# Mutations in a minibinder against an Imm-5-like protein

The surface that this 71-residue minibinder covers lies on an Imm-5-like domain-containing protein from Bacillota. It consists of helices and an intervening loop, where leucine, valine and alanine side chains sit among charged and polar ones. All structures and outcomes described here are computed, and none is measured.

Target sequence: MTEGFRPSHPKIEIDDDPGIRAQIEALTGELSQQQLAKWALIIAKKALQYVDNQQKYDRQLRLAIDANELWQVNLVSGYQVRQALARLTKLSATTTSSIGAAALDCVRWAVASADADENALRASDQAIKLVNLTQPNDMVAVTAERQWQYDQLAGLAANIQQGLRRML

Starting binder sequence: MLTEEQKRRLAALVAGAKNFDLEDVDLTDEQIQRLYDAFLEEVGGNETAARAGIYYAYDYFEEKIAERRRR

Predicted structure:
């Protein structure tokens, strides 16, 4: 799967909040792949505002996101998600904006969480790249994004506990 | 997961859509809506199942295009 779309370039210097990122990574170990995909899609949906020429990508973005959501509830296969991702990837190869490319990469990694749960964290890292591009030299913005990401993840972890109590 | 009966019904609907003359699987919003509406009726109003049907339609059309290119 990851061989089928443009890999990120991890050697790019990106300002981050390493304390909060470590807290996020630790917390991802407590969630299922489906819940991590849900979390990654929350992040990706916020990144959509930065996609250049959104009308060009709108259908394939919607289809890829929807495929992952349906995969989360066992109505489409991982193969069907990979095919929807491939259709988006083919189209996204034509982007010319670094901000737009980072936003599309965030969505693509989030959708790819159906293939491997570590792709959810990669989507969260792409969102930080997006903050670096849109708000350069702004550590307050970086920390705010990581805190928001953590809060969304913690909310999902709390909902799992509530779900378990309802079943008992 | 779609039931085997739901899969058979969706396959029949997709096969009946042979007036979709596609050179490449790039369904328009209008085509997607038409397929969704037919699937929604077939699955008794189950919107989530109807949405899943779109991906089975993509599978069918992709196989038909690949089959034509092999001939």
């Amino acid at each position: 799967m990851t061989e089928g779309f443009r890999p990120s370039h991890p050697k790019i210097e990106i300002d981050d909040d390493p304390g909060i990122r470590a807290q996020i990574e630790a917390l991802t170990g407590e969630l299922s792949q489906q819940q991590l995909a849900k979390w990654a899609l929350i992040i990706a949906k916020k990144a959509l505002q930065y996609v250049d020429n959104q009308q060009k990508y709108d259908r394939q973005l919607r289809l890829a996101i929807d495929a992952n959501e349906l995969w989360q509830v066992n109505l489409v296969s991982g193969y069907q998600v990979r095919q929807a991702l491939a259709r988006l990837t083919k189209l996204s190869a034509t982007t010319t904006s670094s901000i737009g490319a980072a936003a599309l990469d965030c969505v693509r990694w989030a959708v790819a969480s159906a293939d491997a749960d570590e792709n959810a964290l990669r989507a969260s890292d792409q969102a930080i790249k997006l903050v670096n591009l849109t708000q350069p030299n702004d550590m307050v913005a970086v920390t705010a994004e990581r805190q928001w990401q953590y809060d969304q993840l913690a909310g999902l972890a709390a909902n799992i506990q509530q779900g378990l109590r309802r079943m008992l | 997961m779609l039931t085997e009966e739901q899969k058979r019904r969706l396959a029949a609907l997709v096969a009946g859509a042979k007036n979709f003359d596609l050179e490449d699987v790039d369904l328009t919003d209008e085509q997607i809506q038409r397929l969704y509406d037919a699937f929604l009726e077939e699955v008794g109003g189950n919107e989530t199942a109807a949405r899943a049907g779109i991906y089975y339609a993509y599978d069918y059309f992709e196989e038909k295009i690949a089959e034509r290119r092999r001939r």

In the starting model, binder helix 3 provides much of the interface. Its T48 and A52 rest on target L75, R51 pairs with target D66, and Y55 lies among target L63, A67, L70, V76 and Q80. Further along, binder Y58 and E62 meet target R87, while binder D59 hydrogen-bonds to target Q80. Helix 2 and the preceding loop approach target R59, and binder M1 reaches target N74.

Each trial mutates the template, meaning the best design so far, and is compared with it. Mutated positions always belong to the binder.

## Trial 1: R34->Q/T48->L

R34->Q/T48->L is predicted to improve binding. Position 34, in helix 2, has no stable target contact with either side chain. Position 48 rests against target L75 before and after, but leucine offers a larger nonpolar surface than threonine and plausibly suits that neighbor better. Binder R51 also gains a salt bridge to target E69, and binder Y55 now packs against target D66. The two mutations cannot be credited separately, and both enter the template.

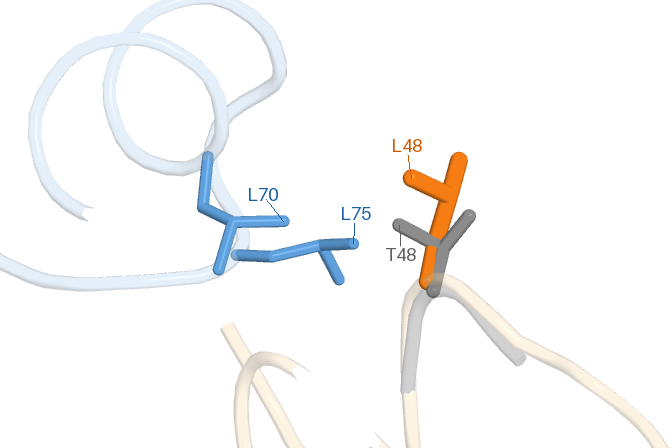
T48->L beside target L70 and L75, with the old side chain in gray, the new one in orange and target residues in blue. Each close-up shows one of several predicted models, with close polar atoms joined by dashes; the description keeps to bonds found in a majority of the models.

## Trial 2: L27->I/Y56->A

With L27->I/Y56->A, computed binding goes down. Loop residue L27 only grazes target R59, whereas I27 hydrogen-bonds to it through the backbone. In helix 3, Y56 hydrogen-bonds to the backbone of target L75 and leans on target Q80, but alanine retains just a faint contact with Q80. Binder M1 also loses its backbone hydrogen bond to target N74. Removing the tyrosine is the likelier cost, and the template is unchanged.

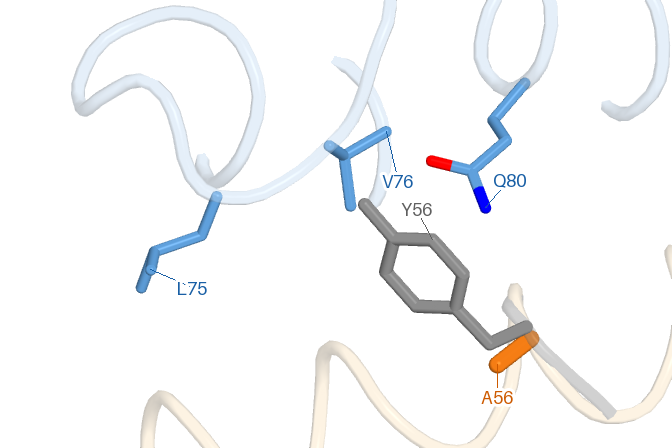
Y56->A with target L75, V76 and Q80.

## Trial 3: A52->G/E62->K

The A52->G/E62->K variant is a poorer predicted binder. Glycine lacks the methyl group that A52 sets against target L75, only brushes target L70 and V76, and tends to destabilize helices. Binder E62 forms a salt bridge with target R87, which lysine exchanges for hydrogen bonds to target Y79 and Q83. These bonds, and a salt bridge gained between binder D26 and target R59, apparently do not compensate. Neither mutation is kept.

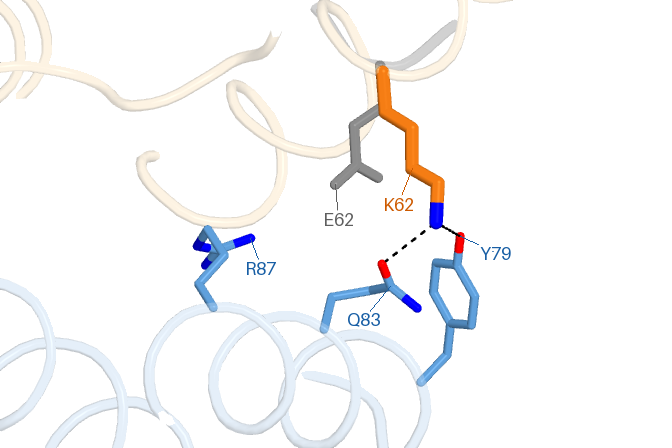
E62->K with target Y79, Q83 and R87.

## Trial 4: I54->L/Y55->R

I54->L/Y55->R is expected to reduce affinity sharply. No reliable complex emerges, so the new contacts are unknown. In the template, I54 makes only marginal contact with target L63. Y55, however, packs against target L63, D66, A67, L70, V76 and Q80, and hydrogen-bonds to D66 and the backbone of L63 and A67. A flexible, charged arginine probably cannot replace a ring in this largely nonpolar pocket. The template stands.

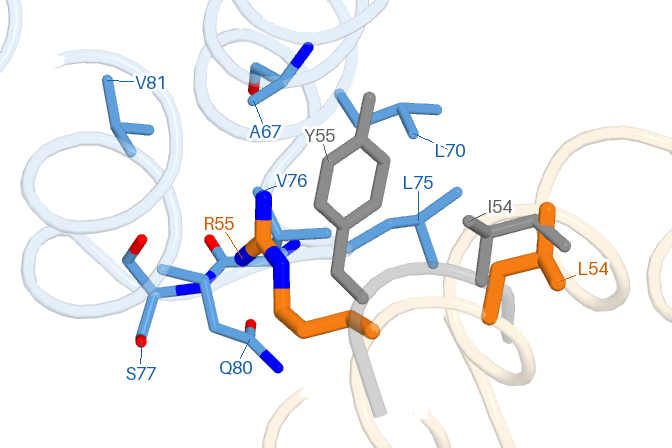
I54->L/Y55->R superimposed on the template's pose, with target A67, L70, V76 and Q80 among the residues drawn.

## Trial 5: M1->E/R51->A

Computed binding drops steeply with M1->E/R51->A, and the variant is discarded. Its position on the target cannot be modelled with confidence. In the template, M1 makes a backbone hydrogen bond with target N74 and touches target S77. R51 forms salt bridges with target D66 and E69 while lying against L70. Alanine offers neither that charge nor that reach, a likely cause, although the new N-terminal glutamate may contribute.

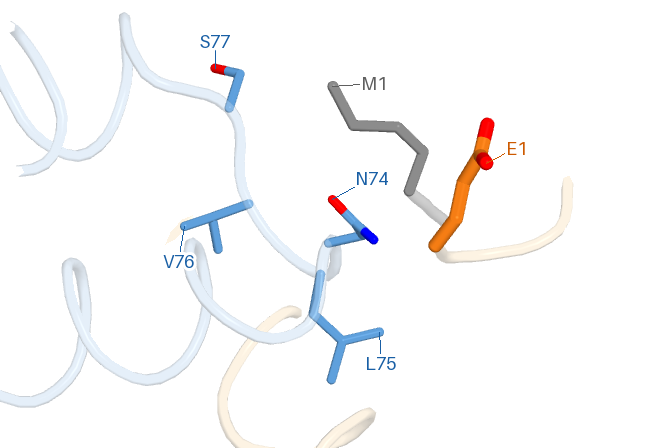
M1->E beside target N74, L75, V76 and S77.

## Trial 6: L27->K/Y58->E

L27->K/Y58->E is predicted to impair binding. K27 gives up the light contact with target R59. The Y58 ring lies against target L63 and R87, whereas glutamate forms a salt bridge to R87 and leaves L63. Binder E62 loses its own bridge to R87, so one ion pair merely replaces another. Binder I32 also parts from target R59 and L63. New contacts from binder L22 and E23 to target R87, and from L22 to target Q60, seem insufficient to offset the lost packing. The template is retained.

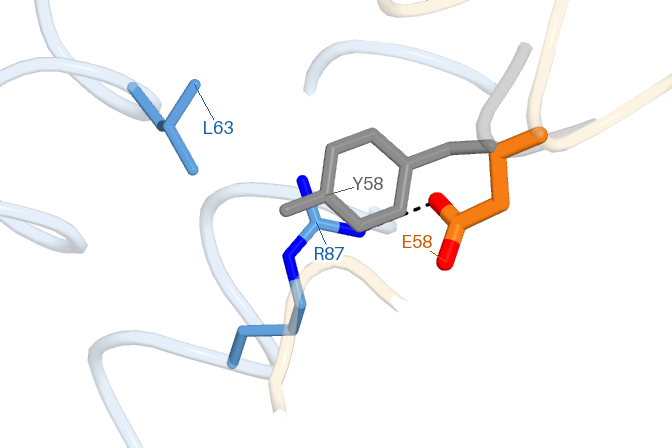
Y58->E with target L63 and R87.

## Trial 7: D29->F/A52->G

The pair D29->F/A52->G is expected to reduce affinity. D29, in helix 2, forms salt bridges with target R59 and R62. Phenylalanine can lie against R59 but cannot complement either charge. G52 again loses the contact with target L75, and the bond between binder M1 and target N74 disappears. Both mutations offer plausible explanations, and neither is adopted.

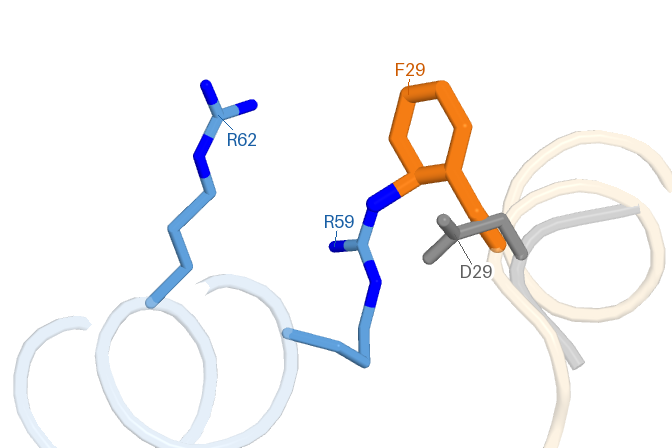
D29->F with target R59 and R62.

## Trial 8: T28->W/L48->T

T28->W/L48->T yields a much poorer predicted binder. Loop residue T28 skims target R59, while tryptophan finds no lasting partner. Nearby, binder D29 gains packing against R59 but loses its salt bridge to target R62, and binder I32 leaves target R59 and L63. The restored T48 still touches target L75. The bulky tryptophan may disturb the start of helix 2, so this result does not isolate the value of L48. The template stays as it is.

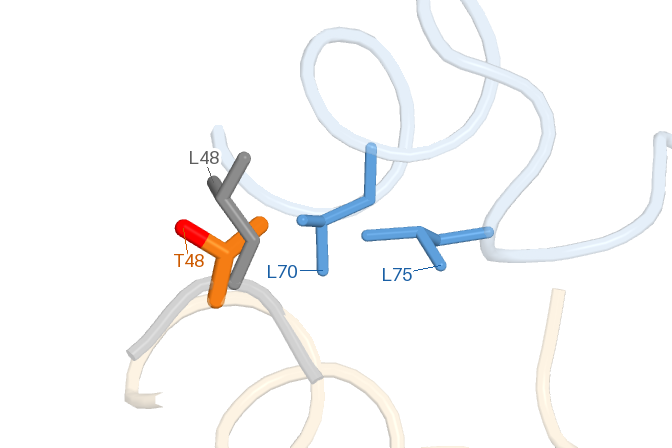
L48->T with target L70 and L75.

## Trial 9: R51->Y/Y55->L

R51->Y/Y55->L is predicted to impair binding severely and is set aside. The model finds no dependable binding arrangement. Tyrosine at 51 cannot form salt bridges with target D66 and E69. Leucine at 55 remains hydrophobic but lacks the tyrosine's flat ring and hydroxyl group. Either loss could account for the result.

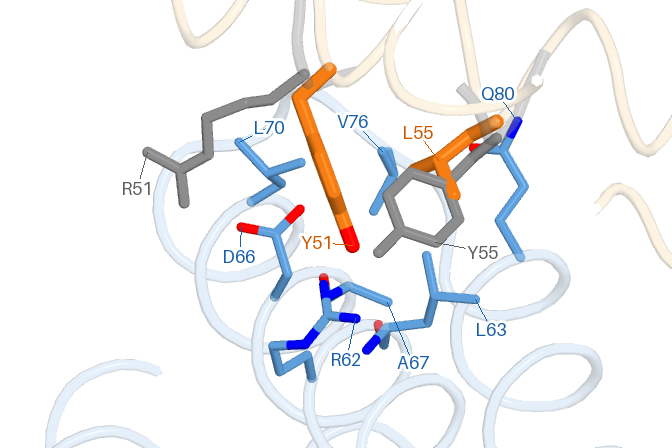
R51->Y/Y55->L overlaid on the template's pose, with target L63, D66, A67 and L70 among the residues shown.

## Trial 10: L48->N/Y55->Q

For L48->N/Y55->Q, computed binding goes far down. With no trustworthy complex, only the former contacts can be assessed. Polar amides replace the leucine beside target L75 and the ring among target L63, A67, L70 and V76. Glutamine can form hydrogen bonds, but presumably covers this greasy surface poorly. Neither mutation carries forward.

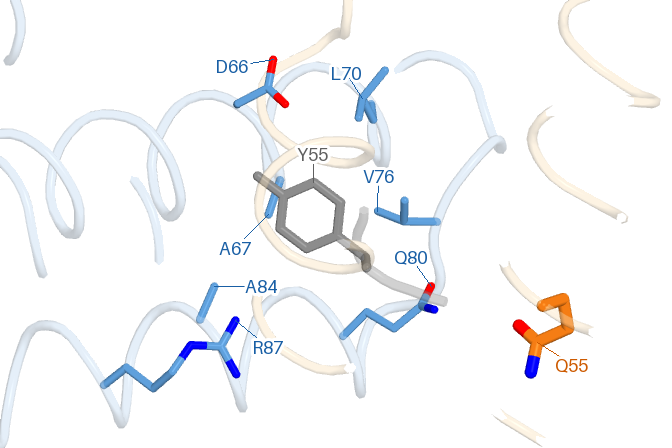
Y55->Q placed on the template's pose, with target D66, A67, L70, V76 and Q80 among the residues drawn.

## Trial 11: L2->N/Y58->F

L2->N/Y58->F makes a poorer predicted binder. F58 preserves the ring contacts with target L63 and R87, and binder D26 gains a salt bridge to target R59. However, N2 drops the glancing contact between L2 and target L75, and binder M1 loses its bond to target N74. A loosened N-terminus may be responsible, though a role for the Y58 hydroxyl cannot be excluded. The template is unchanged.

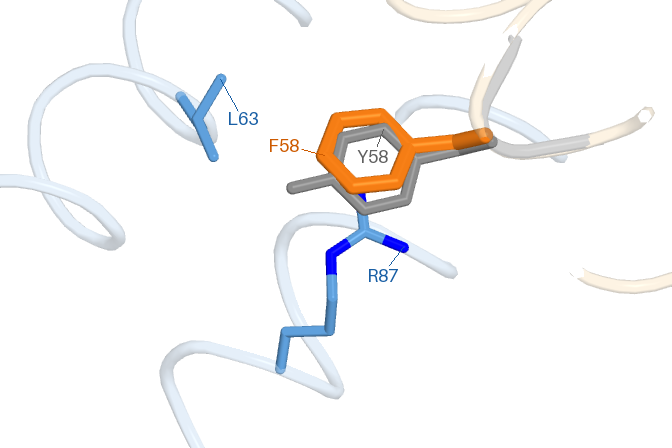
Y58->F with target L63 and R87.

## Trial 12: L27->R/Y56->N

A large reduction in affinity is expected from L27->R/Y56->N. R27 makes no stable contact and brings positive charge to the loop near target R59. N56 hydrogen-bonds to target Q80, but loses the tyrosine's packing there and its bond to the backbone of target L75. Binder I32 also loses contact with target L63, as does binder Y55 its packing against target D66. The interface appears to loosen beyond the mutated sites, and the variant is dropped.

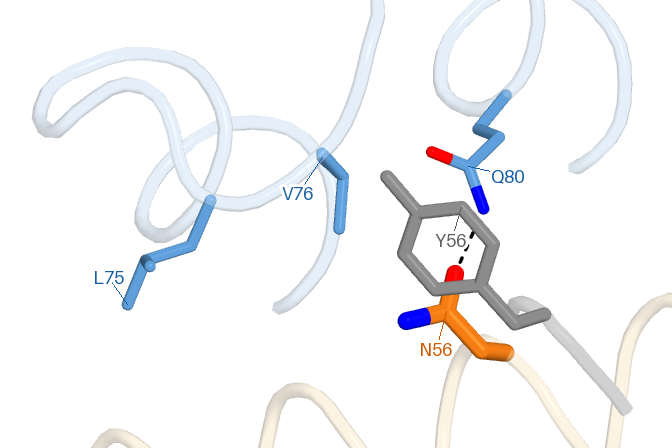
Y56->N with target L75, V76 and Q80.

## Trial 13: Y56->K/Y58->I

Y56->K/Y58->I is predicted to impair binding greatly. K56 hardly reaches target Q80 and makes no bond to target L75. I58 leaves target L63 and only brushes R87, suggesting that hydrophobicity alone does not substitute for a ring. Binder M1 again loses its bond to target N74. The template keeps both tyrosines.

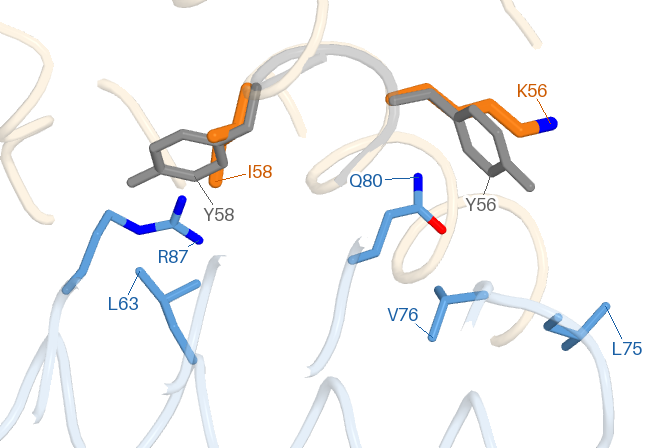
Y56->K/Y58->I with target L63, L75, V76, Q80 and R87.

## Trial 14: Y55->R/Y56->W

The Y55->R/Y56->W variant is a far poorer predicted binder and is not kept. Its placement is too uncertain to assign contacts. Tryptophan leaves position 56 aromatic but lacks the hydroxyl likely needed to reach the backbone of target L75. Since R55 also accompanies the collapse in trial 4, losing the ring from the pocket around target A67 and L70 is the stronger suspect.

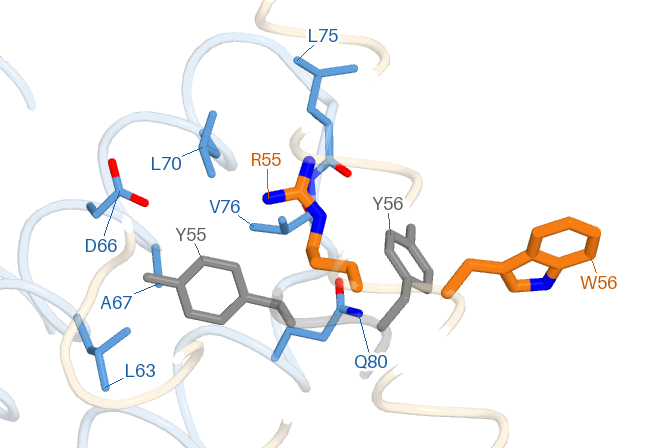
Y55->R/Y56->W superimposed on the template's pose, with target L63, D66, A67, L70, L75, V76 and Q80.

## Trial 15: A17->F/V43->L

A17->F/V43->L is expected to enhance affinity. Neither loop position 17 nor helix 2 position 43 holds a persistent target contact before or after, so the contacts do not explain the gain. The larger hydrophobic side chains might improve the binder's internal packing, but this is conjecture. Both mutations join the template.

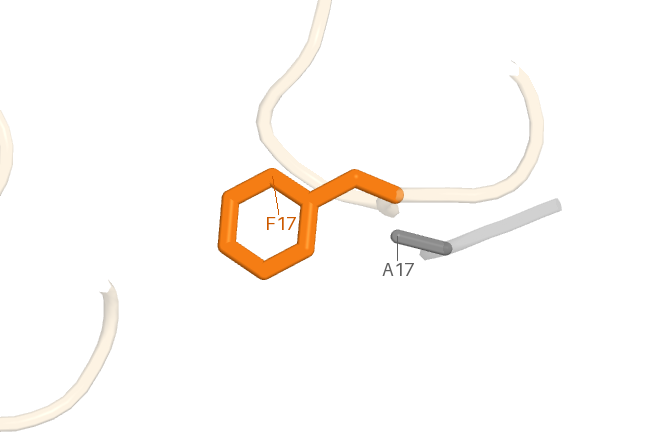
A17->F, with no target residue near enough to be drawn.

## Trial 16: M1->Q/Y55->K

Computed binding falls heavily with M1->Q/Y55->K. No credible complex is obtained. In the current template, M1 lies against target V76 and S77 and hydrogen-bonds to target N74. Glutamine is similar in length but more polar, while lysine removes the ring and hydroxyl of Y55. Every Y55 replacement so far gives this result, which implicates that position, although each comes with a second mutation. The template stands.

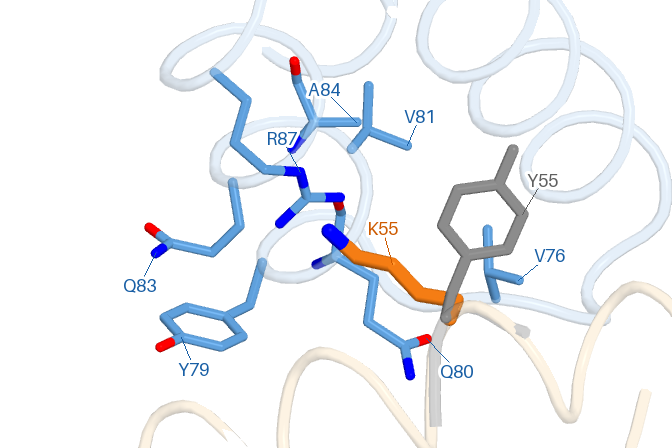
Y55->K overlaid on the template's pose, with target V76, Y79, Q80 and A84 among the residues shown.

## Trial 17: L2->R/R51->F

L2->R/R51->F is expected to reduce affinity substantially. R2 grazes target L75 much as leucine does, but binder M1 loses its contacts with target N74 and S77. F51 packs against target D66 and L70 without the salt bridges to D66 and E69, and binder Y55 loses its hydrogen bond to D66. Together with the alanine and tyrosine variants, this suggests that position 51 needs charge as well as bulk. Neither mutation is retained.

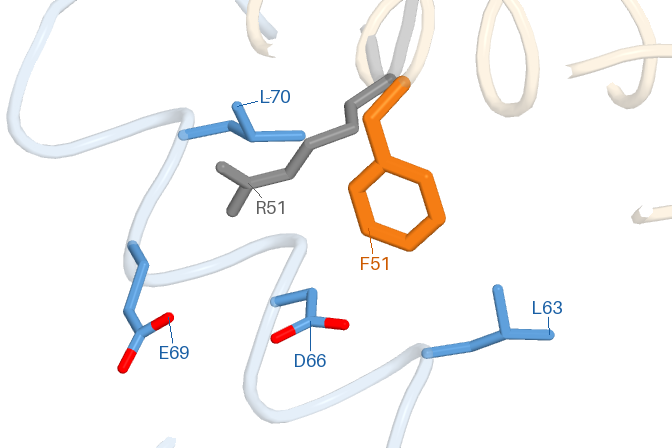
R51->F with target L63, D66, E69 and L70.

## Trial 18: N46->D/A49->K

N46->D/A49->K leaves predicted binding essentially unchanged. Loop position 46 has no stable target contact in either form. In helix 3, lysine turns the slight contact of A49 with target L75 into fuller packing, presumably through its aliphatic stem. With no net benefit, the template is kept.

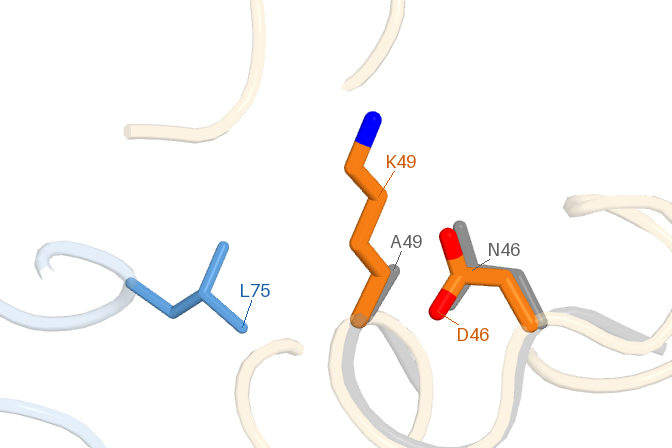
N46->D/A49->K with target L75.

## Trial 19: L13->I/A49->K

With L13->I/A49->K, computed binding stays about level. Position 13, in helix 1, has no lasting target contact as leucine or isoleucine. K49 again lies against target L75. Two neutral results with different partners suggest that lysine is tolerated here but adds little, and it is not adopted.

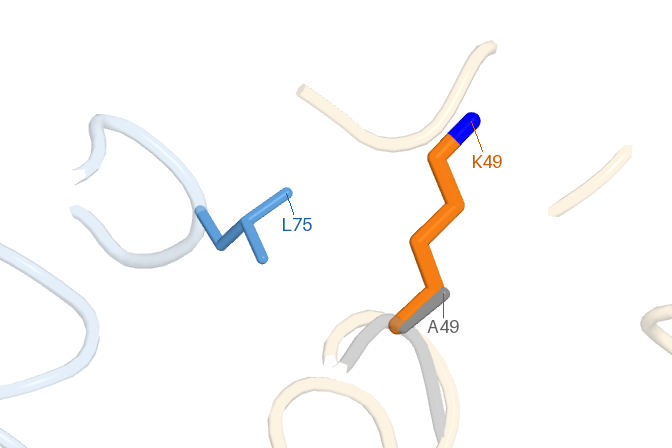
A49->K beside target L75.

## Final design

The best design overall comes from trial 15 and carries A17->F/R34->Q/V43->L/T48->L. It is a much better predicted binder than the starting design, and its interface is modelled with confidence. Of the four mutated positions, only 48 makes a stable target contact.

Final binder sequence: MLTEEQKRRLAALVAGFKNFDLEDVDLTDEQIQQLYDAFLEELGGNELAARAGIYYAYDYFEEKIAERRRR

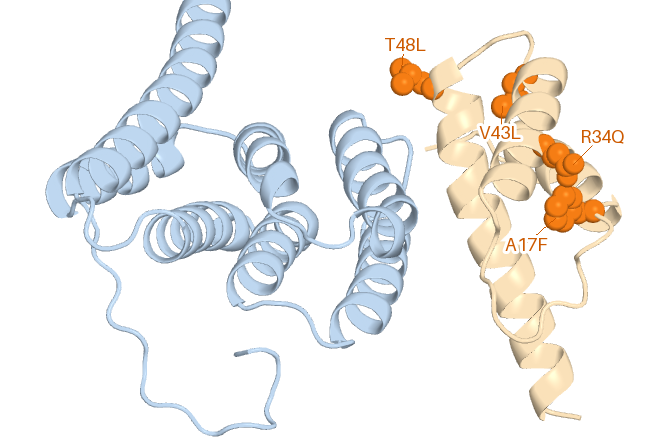
The final complex, with the target in pale blue, the binder in pale orange and side chains that differ from the start as orange spheres.

## What the predictions favor

Because mutations come in pairs, preferences at single positions are inferences. Above all, the predictions favor tyrosine at binder position 55, combining ring packing among target L63, A67, L70, V76 and Q80 with hydrogen bonds to D66 and the target backbone. Beside it, they favor arginine at 51, facing target D66 and E69.

Target L75 appears to suit nonpolar partners, here binder L48 and A52. Binder Y56 supports this region in the templates examined, although it is not among the final model's main contacts. Binder Y58 supplies a ring against target L63 and R87, and binder I32 covers target R59 and L63. At the edges, the predictions favor acidic residues: binder D29 for target R59 and R62, binder E62 for target R87, and binder D59 as a hydrogen-bond partner for target Q80. They also favor retaining binder M1 and L2 by the target's N74 loop.

The mutations to avoid, on these predictions, are replacements of binder Y55, Y56 or Y58, uncharged residues at 51, glycine at 52, and removal of the acids at 29 and 62. Positive charge at 27 and tryptophan at 28 also appear only in poorer predicted binders. Larger hydrophobic residues at binder positions 17 and 43 are favored as a pair, even without direct contact with the target.